Side-chain replacements in a nanobody against a type IV pilin

The target is a type IV pilin from Halorubrum sp. Atlit-26R.

Target sequence: MDTLKSSASSSNLTRRLGLGDQLGDTAPQATFTIDDNSTDTINITKTGGQSIDGDDLALSVDGERVNESIGGGPWQTGERRQISSDSEFAGGEAVVRIIHDPSGNAIFERTWDFS

Starting nanobody, numbered sequentially rather than by an antibody scheme: QVQLVESGGGSVQAGGSLRLSCAASGNISYIFYFGWFRQAPGKEREGVAALAVSTGPTYYADSVKGRFTVSLDNAKNTVYLQMNSLKPEDTALYYCAALAPTKEGSDEPLDFNEYWGQGTQVTVSA

The two are predicted to dock like this:
Amino acid sequence: MDTLKSSASSSNLTRRLGLGDQLGDTAPQATFTIDDNSTDTINITKTGGQSIDGDDLALSVDGERVNESIGGGPWQTGERRQISSDSEFAGGEAVVRIIHDPSGNAIFERTWDFS
Amino acid sequence: QVQLVESGGGSVQAGGSLRLSCAASGNISYIFYFGWFRQAPGKEREGVAALAVSTGPTYYADSVKGRFTVSLDNAKNTVYLQMNSLKPEDTALYYCAALAPTKEGSDEPLDFNEYWGQGTQVTVSA
């Protein structure tokens, strides 16, 4: 196989739900940085890529949903968003993901120390 | 550990309606997607409908579009499948499923833990 990966349109979501033609929006390409956190909030800045509708985005910490959606409508480069959790974050390292809900793809993933 | 319990199955004549329920309990804050599946005797299990928890989009198999509606009651952690205009070919064992992203690092595509109910029978007579 000379080309191992050519596009990001396929996802495990499509295969597992068995609704192939109904799912599979291409995840947008964007970059982010985690700025800081409090006991129940995390601040994230979009650093590049195309505008993404925050209403399509979910945040997880070690696999647990943090909020209904990130929200706030279209998220532009340079904008910071604060995401609130219903419960306090556990201390220590955790994997933070931004998930593009229509595609089931993680568009951002980083280990973060919630000290 | 997520537990799913389906209910609401039964027998109905063609053209009738049923509403299935799927009560979720346990670590439900890890669930990002719910799905309904069905399996008729001698056939492969097929996806029927799905719902994304965070943002609310719903998805349907072509064979049920316009007749079935999936919904979520967050207060009760219960997923519903409203089935209208039922046909004999809708006869099957219906399952609720939940997908939760794995905790440890993922390559693209994202991986999921799956949780399944025991199923509820729907029988549609001509």

None of these binders has been made or tested, so every structure and binding effect is a prediction.

Step 1. Problem: The binder's Pro57, in CDR2, has no steady contact, and Glu108, in CDR3, grazes target Lys5 and Ala106. Does P57I+E108R reduce predicted binding? Solution: No, it increases it, and the variant becomes the incumbent. Ile57 packs on target Pro102, Arg108 brushes target Ala106 and Ile107, and binder Ser54 gains target Ala58. New nonpolar contact and a positive charge facing an acidic target may both help.

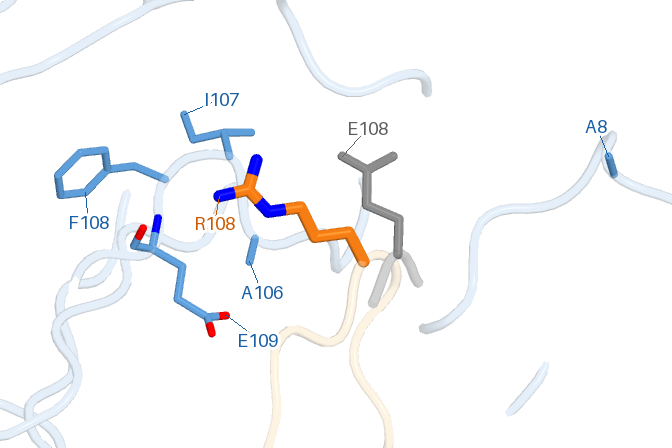
E108R near target Ala106 and Ile107, with the old side chain gray, the new one orange and target residues blue. The close-ups each come from a single predicted structure, whose polar contacts are dashed; the description keeps to bonds found in a majority of the models.

Step 2. Problem: Ser29 in CDR1 hydrogen-bonds to target Glu64 and Arg65, and Asp111 in CDR3 forms a salt bridge with target Arg16. Does S29N+D111S weaken or strengthen the modelled association? Solution: It strengthens it, and this incumbent carries all four replacements forward. Asn29 keeps only a backbone bond to Arg65, Ser111 has no steady partner, and binder Glu114 also loses its bridge to Arg16. Binder Thr55 gains target Ser69, and Arg108 gains target Asn105. These contacts do not readily explain the improvement, but the bridges appear dispensable.

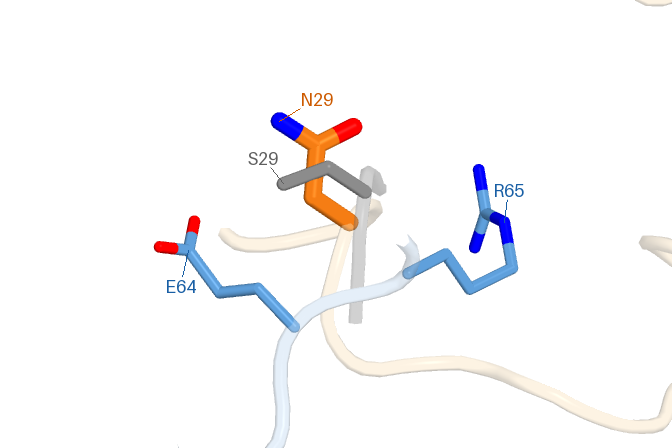
S29N beside target Glu64 and Arg65.

Step 3. Problem: Ile28 in CDR1 bonds through its backbone to target Arg65. Tyr59 in CDR2 rests on target Leu19 and hydrogen-bonds to the backbone of target Asp101. Is I28E+Y59I likely to harm binding? Solution: Yes, likely very harmful, and the incumbent stays. No reliable pose emerges. Isoleucine cannot supply tyrosine's hydroxyl, and Glu28 may be repelled by nearby target acids.

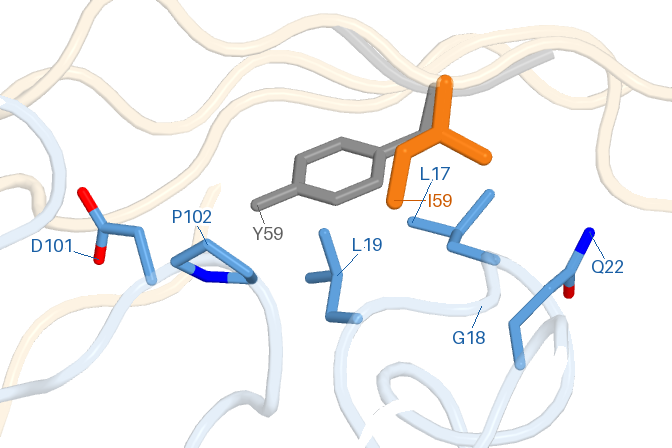
Y59I overlaid on the incumbent's pose, near target Leu19 and Asp101.

Step 4. Problem: In CDR1, Phe32 lies against target Ala58, Ser60, Glu64, Arg65 and Ile99, while Gly35 has no steady contact. Is predicted binding better after F32H+G35L? Solution: No, it is far worse, and the complex cannot be placed confidently. Histidine may be too polar for this patch, or leucine may crowd the nanobody's own fold.

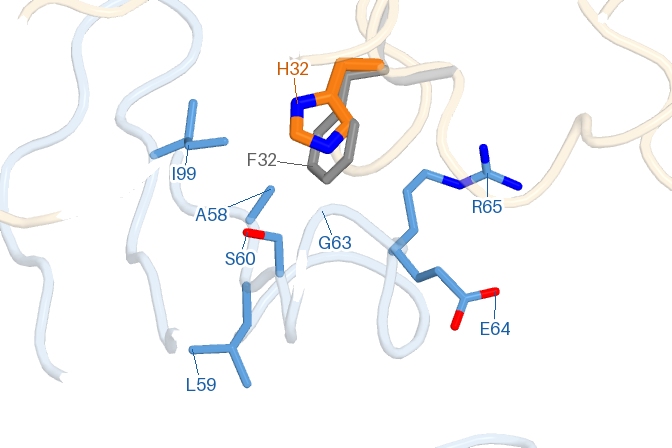
F32H overlaid on the incumbent's pose, among target Ala58, Ser60, Arg65 and Ile99.

Step 5. Problem: Tyr30 in CDR1 packs against target Gly63 and Glu64. Leu110 in CDR3 covers target Ile99, Gly104, Asn105 and Ala106, with a backbone bond to Gly104. Does Y30L+L110F reduce predicted binding? Solution: Yes, it reduces it, so neither is kept. Leu30 only skims its partners, Phe110 loses Gly104, and binder Arg108 leaves Asn105. Leucine may lack the reach needed at 30, while a rigid ring may fit less snugly at 110.

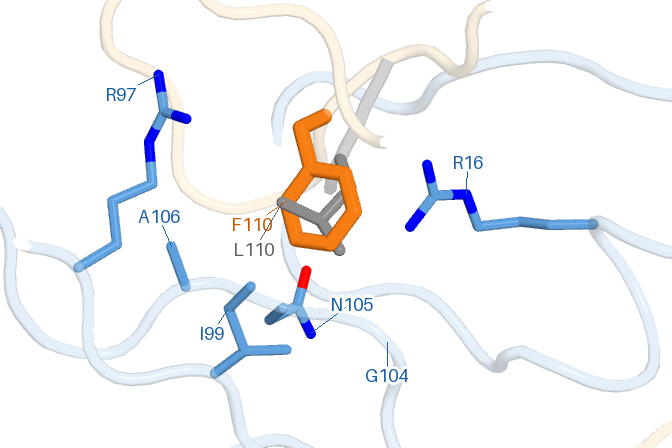
L110F beside target Ile99, Gly104, Asn105 and Ala106.

Step 6. Problem: Binder Tyr30 covers target Gly63 and Glu64, and Phe32 sits by target Ala58 and Ile99. Does Y30L+F32W weaken or strengthen the modelled association? Solution: It weakens it greatly. Leu30 retains only Glu64, while Trp32 adds target Leu59 and a hydrogen bond to the Gly63 backbone. The pose shifts, however, and binder Arg108 and Leu110 both lose target Asn105. The larger ring may win local contacts at the expense of the overall fit.

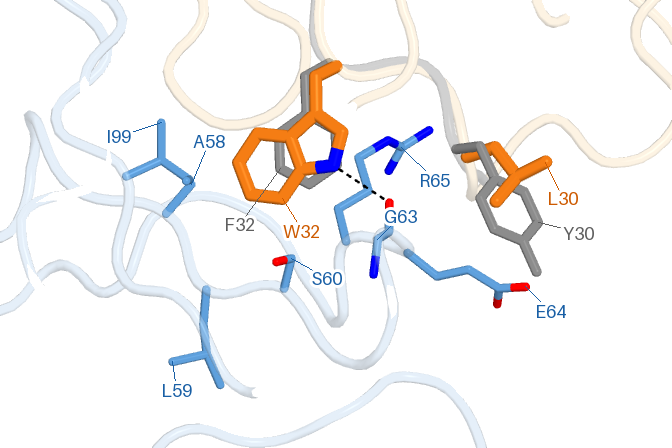
F32W and Y30L near target Ala58, Gly63, Glu64 and Ile99.

Step 7. Problem: Binder Tyr30 leans on target Gly63 and Glu64. Ser54 in CDR2 touches target Ala58 and shares a backbone bond with target Ser69. Is Y30R+S54V likely to harm binding? Solution: Yes, likely severely, with no dependable pose. Arginine gives up a flat packing surface, and branched valine may disturb the close backbone approach at 54.

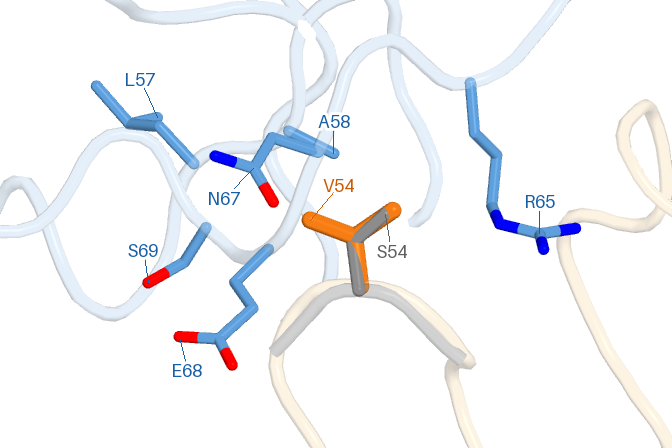
S54V overlaid on the incumbent's pose, near target Ala58 and Ser69.

Step 8. Problem: Binder Ser54 sits against target Ala58 and Ser69, and Gly105 in CDR3 lightly touches target Arg97 and Glu109. Is predicted binding better after S54Y+G105I? Solution: No, it is much worse, and the binding geometry becomes uncertain. Both replacements add bulk, which could crowd the interface or restrict the bend that glycine permits.

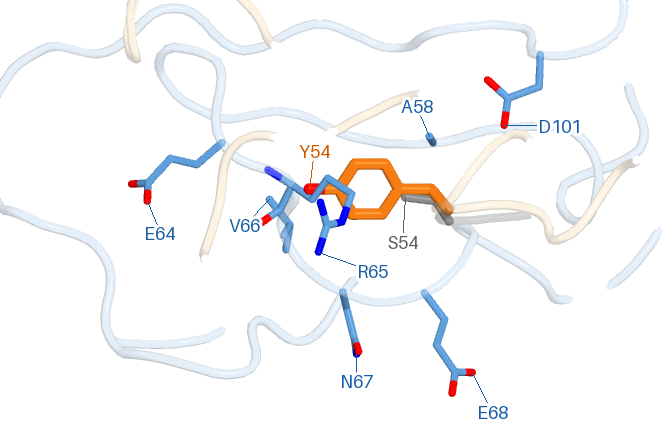
S54Y overlaid on the incumbent's pose, near target Ala58, Arg65 and Glu68.

Step 9. Problem: Binder Tyr59 contacts target Leu19 and the Asp101 backbone, while Leu110 lies across target Ile99 and Ala106. Does Y59F+L110H reduce predicted binding? Solution: Yes, sharply, leaving no trustworthy pose. Phenylalanine keeps the ring but lacks the hydrogen-bonding hydroxyl, and histidine brings polarity to a nonpolar contact. Either could be responsible.

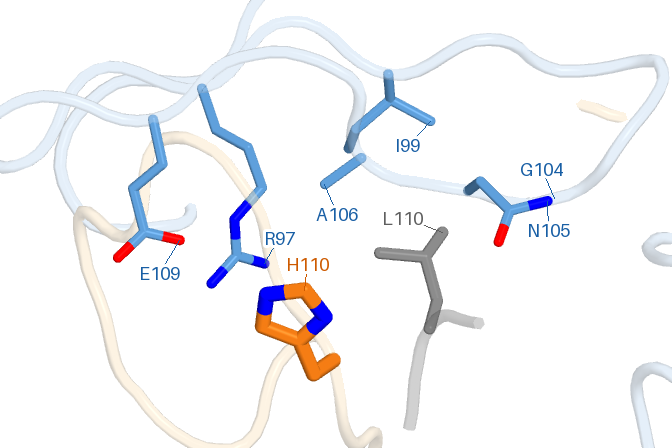
L110H overlaid on the incumbent's pose, near target Ile99, Gly104 and Ala106.

Step 10. Problem: Ala52 in CDR2 packs against target Asp101, and Thr102 in CDR3 makes a backbone hydrogen bond with target Arg97. Does A52V+T102N weaken or strengthen the modelled association? Solution: It weakens it greatly, and no convincing pose is found. Valine may crowd Asp101, which several binder residues surround, or asparagine may reshape CDR3.

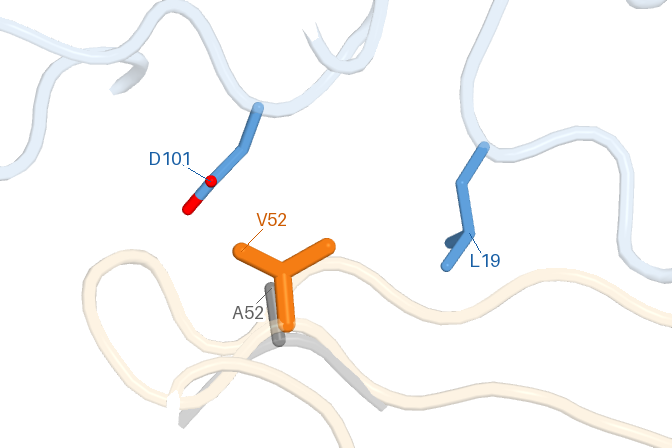
A52V overlaid on the incumbent's pose, near target Leu19 and Asp101.

Step 11. Problem: Ile31 in CDR1 bonds through its backbone to target Arg65, and Ser106 in CDR3 touches target Glu109. Is I31L+S106N likely to harm binding? Solution: Yes, likely very harmful. Neither new residue holds a steady contact, and binder Arg108 loses target Asn105. Contacts gained at target Arg16 and Leu23 evidently do not compensate. Even a leucine for an isoleucine may alter how a loop presents its backbone.

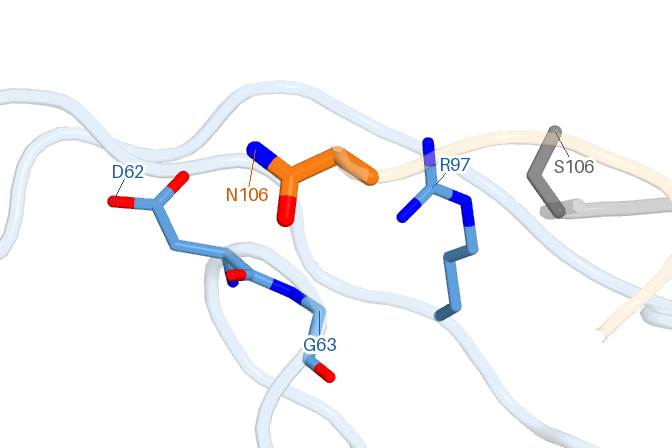
S106N near target Asp62, Gly63 and Arg97, with the old binder overlaid on the new pose.

Step 12. Problem: Binder Ser54 meets target Ala58 and Ser69, while Gly105 grazes target Arg97 and Glu109. Is predicted binding better after S54Q+G105D? Solution: No, it is far worse, with no well-defined pose. Aspartate could be repelled by Glu109. Valine, tyrosine and glutamine at 54 all accompany large losses, suggesting limited room, though none is tried alone.

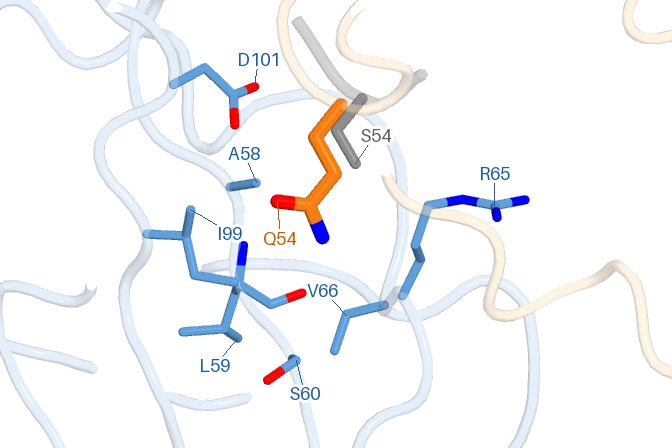
S54Q overlaid on the incumbent's pose, near target Ala58, Arg65 and Asp101.

Step 13. Problem: Binder Phe32 contacts target Ala58, Arg65 and Ile99, and Ile57 now rests on target Asp56 and Pro102. Does F32L+I57N reduce predicted binding? Solution: Yes, heavily, and the pose is unresolved. Leucine is nonpolar but lacks a broad aromatic face, and asparagine is probably a poorer partner for the proline ring.

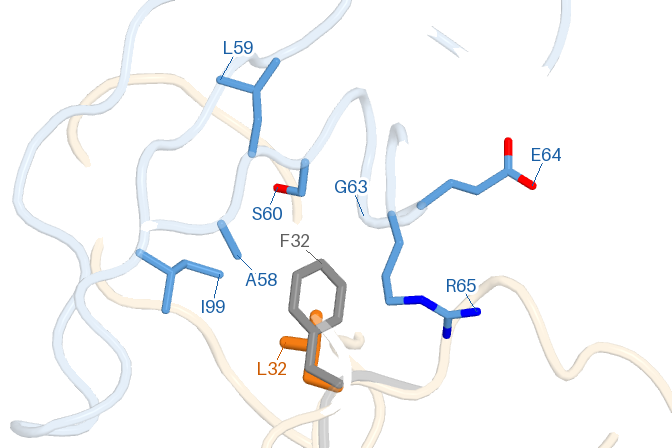
F32L overlaid on the incumbent's pose, among target Ala58, Arg65 and Ile99.

Step 14. Problem: Binder Phe32 lies against target Ile99 and Arg65. Arg108 now touches target Asn105 and hydrogen-bonds to the backbone of target Pro28. Does F32R+R108A weaken or strengthen the modelled association? Solution: It weakens it greatly, and no credible pose remains. Arg32 would put a positive charge beside Arg65, and alanine has neither arginine's reach nor its hydrogen-bonding group.

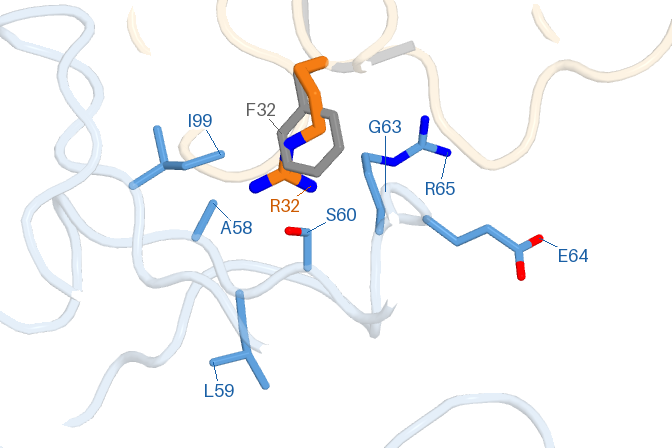
F32R overlaid on the incumbent's pose, near target Glu64, Arg65 and Ile99.

Step 15. Problem: Binder Tyr30 covers target Gly63 and Glu64, and Ala50 in CDR2 makes faint contact with target Leu17 and Leu19. Is Y30L+A50E likely to harm binding? Solution: Yes, likely very harmful. Leu30 makes only slight contact, and Glu50 presses against Leu17. Binder Phe32 loses target Ala58, Tyr59 its bond to target Asp101, and Arg108 its contact with target Asn105. A charge among leucines probably adds to any cost of Y30L.

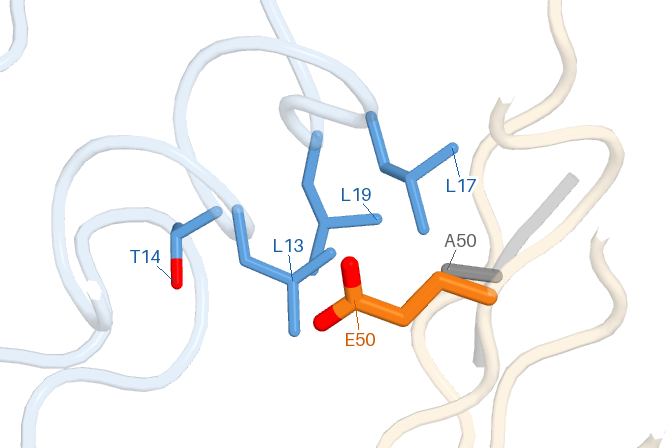
A50E beside target Leu17 and Leu19.

Step 16. Problem: Binder Arg108 reaches target Pro28 and Asn105, and Leu110 spans target Ile99 and Gly104 through Ala106. Is predicted binding better after R108L+L110V? Solution: No, it is much worse. Both new residues touch Ala106, and Val110 also meets target Arg97, but the hydrogen bonds to Pro28 and Gly104 are gone. Valine may be too short to cover Ile99, and leucine cannot bond as arginine does.

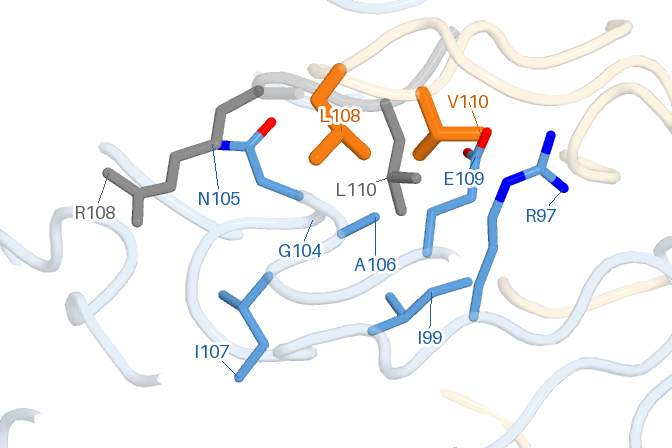
L110V and R108L near target Arg97, Ile99 and Ala106.

Step 17. Problem: Thr55 in CDR2 touches target Asp56, Leu57 and Ser69 and hydrogen-bonds to target Asp101. Binder Leu110 covers target Ile99 and Ala106. Does T55S+L110S reduce predicted binding? Solution: Yes, greatly, so the incumbent stands. Ser55 holds only Asp101, and Ser110 makes just a backbone bond to target Asn12. Binder Ser54 also loses its bond to Ser69. Hydroxyls alone seem unable to make up for the lost nonpolar packing.

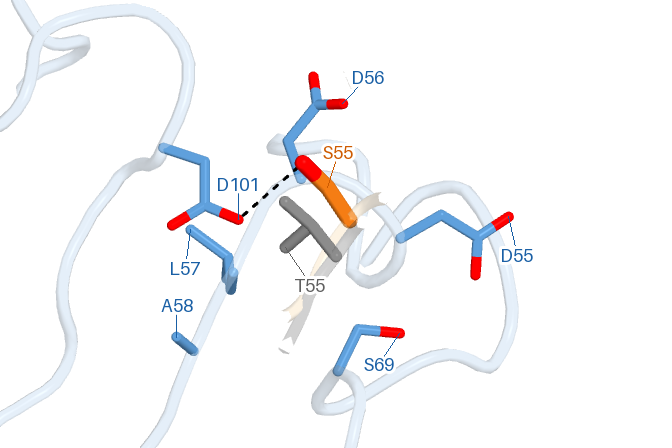
T55S among target Asp56, Leu57, Ser69 and Asp101.

The best design is the incumbent from step 2, S29N+P57I+E108R+D111S. It has a confidently modelled interface and is predicted to bind far better than the start.

Final sequence: QVQLVESGGGSVQAGGSLRLSCAASGNINYIFYFGWFRQAPGKEREGVAALAVSTGITYYADSVKGRFTVSLDNAKNTVYLQMNSLKPEDTALYYCAALAPTKEGSDRPLSFNEYWGQGTQVTVSA

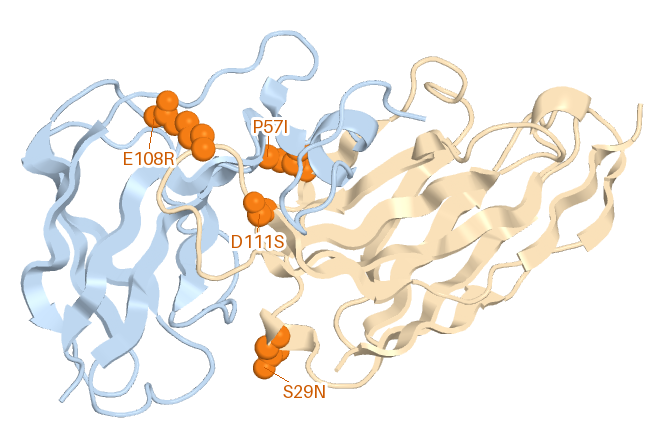
The whole final complex, with the target pale blue, the binder pale orange and side chains that differ from the start as orange spheres.

Because replacements come in pairs, preferences at single positions are inferences. In CDR1, the predictions favor Phe32 on the target's Ala58 and Ile99 patch, a tyrosine ring at 30, and a backbone positioned to bond with target Arg65. In CDR2, they favor small residues at 50, 52 and 54, nonpolar Ile57 on target Pro102, and the hydroxyl-bearing Thr55 and Tyr59, which join CDR1's Tyr33 around target Asp101. In CDR3, they favor backbone bonds to target Arg97, flexible Gly105, long Arg108 and a leucine-sized nonpolar side chain at 110.

The predictions disfavor resizing or adding polarity at binder positions 32 and 110, adding bulk at 52, 54 or 105, and placing charge against target Leu17. Salt bridges to target Arg16 appear unnecessary.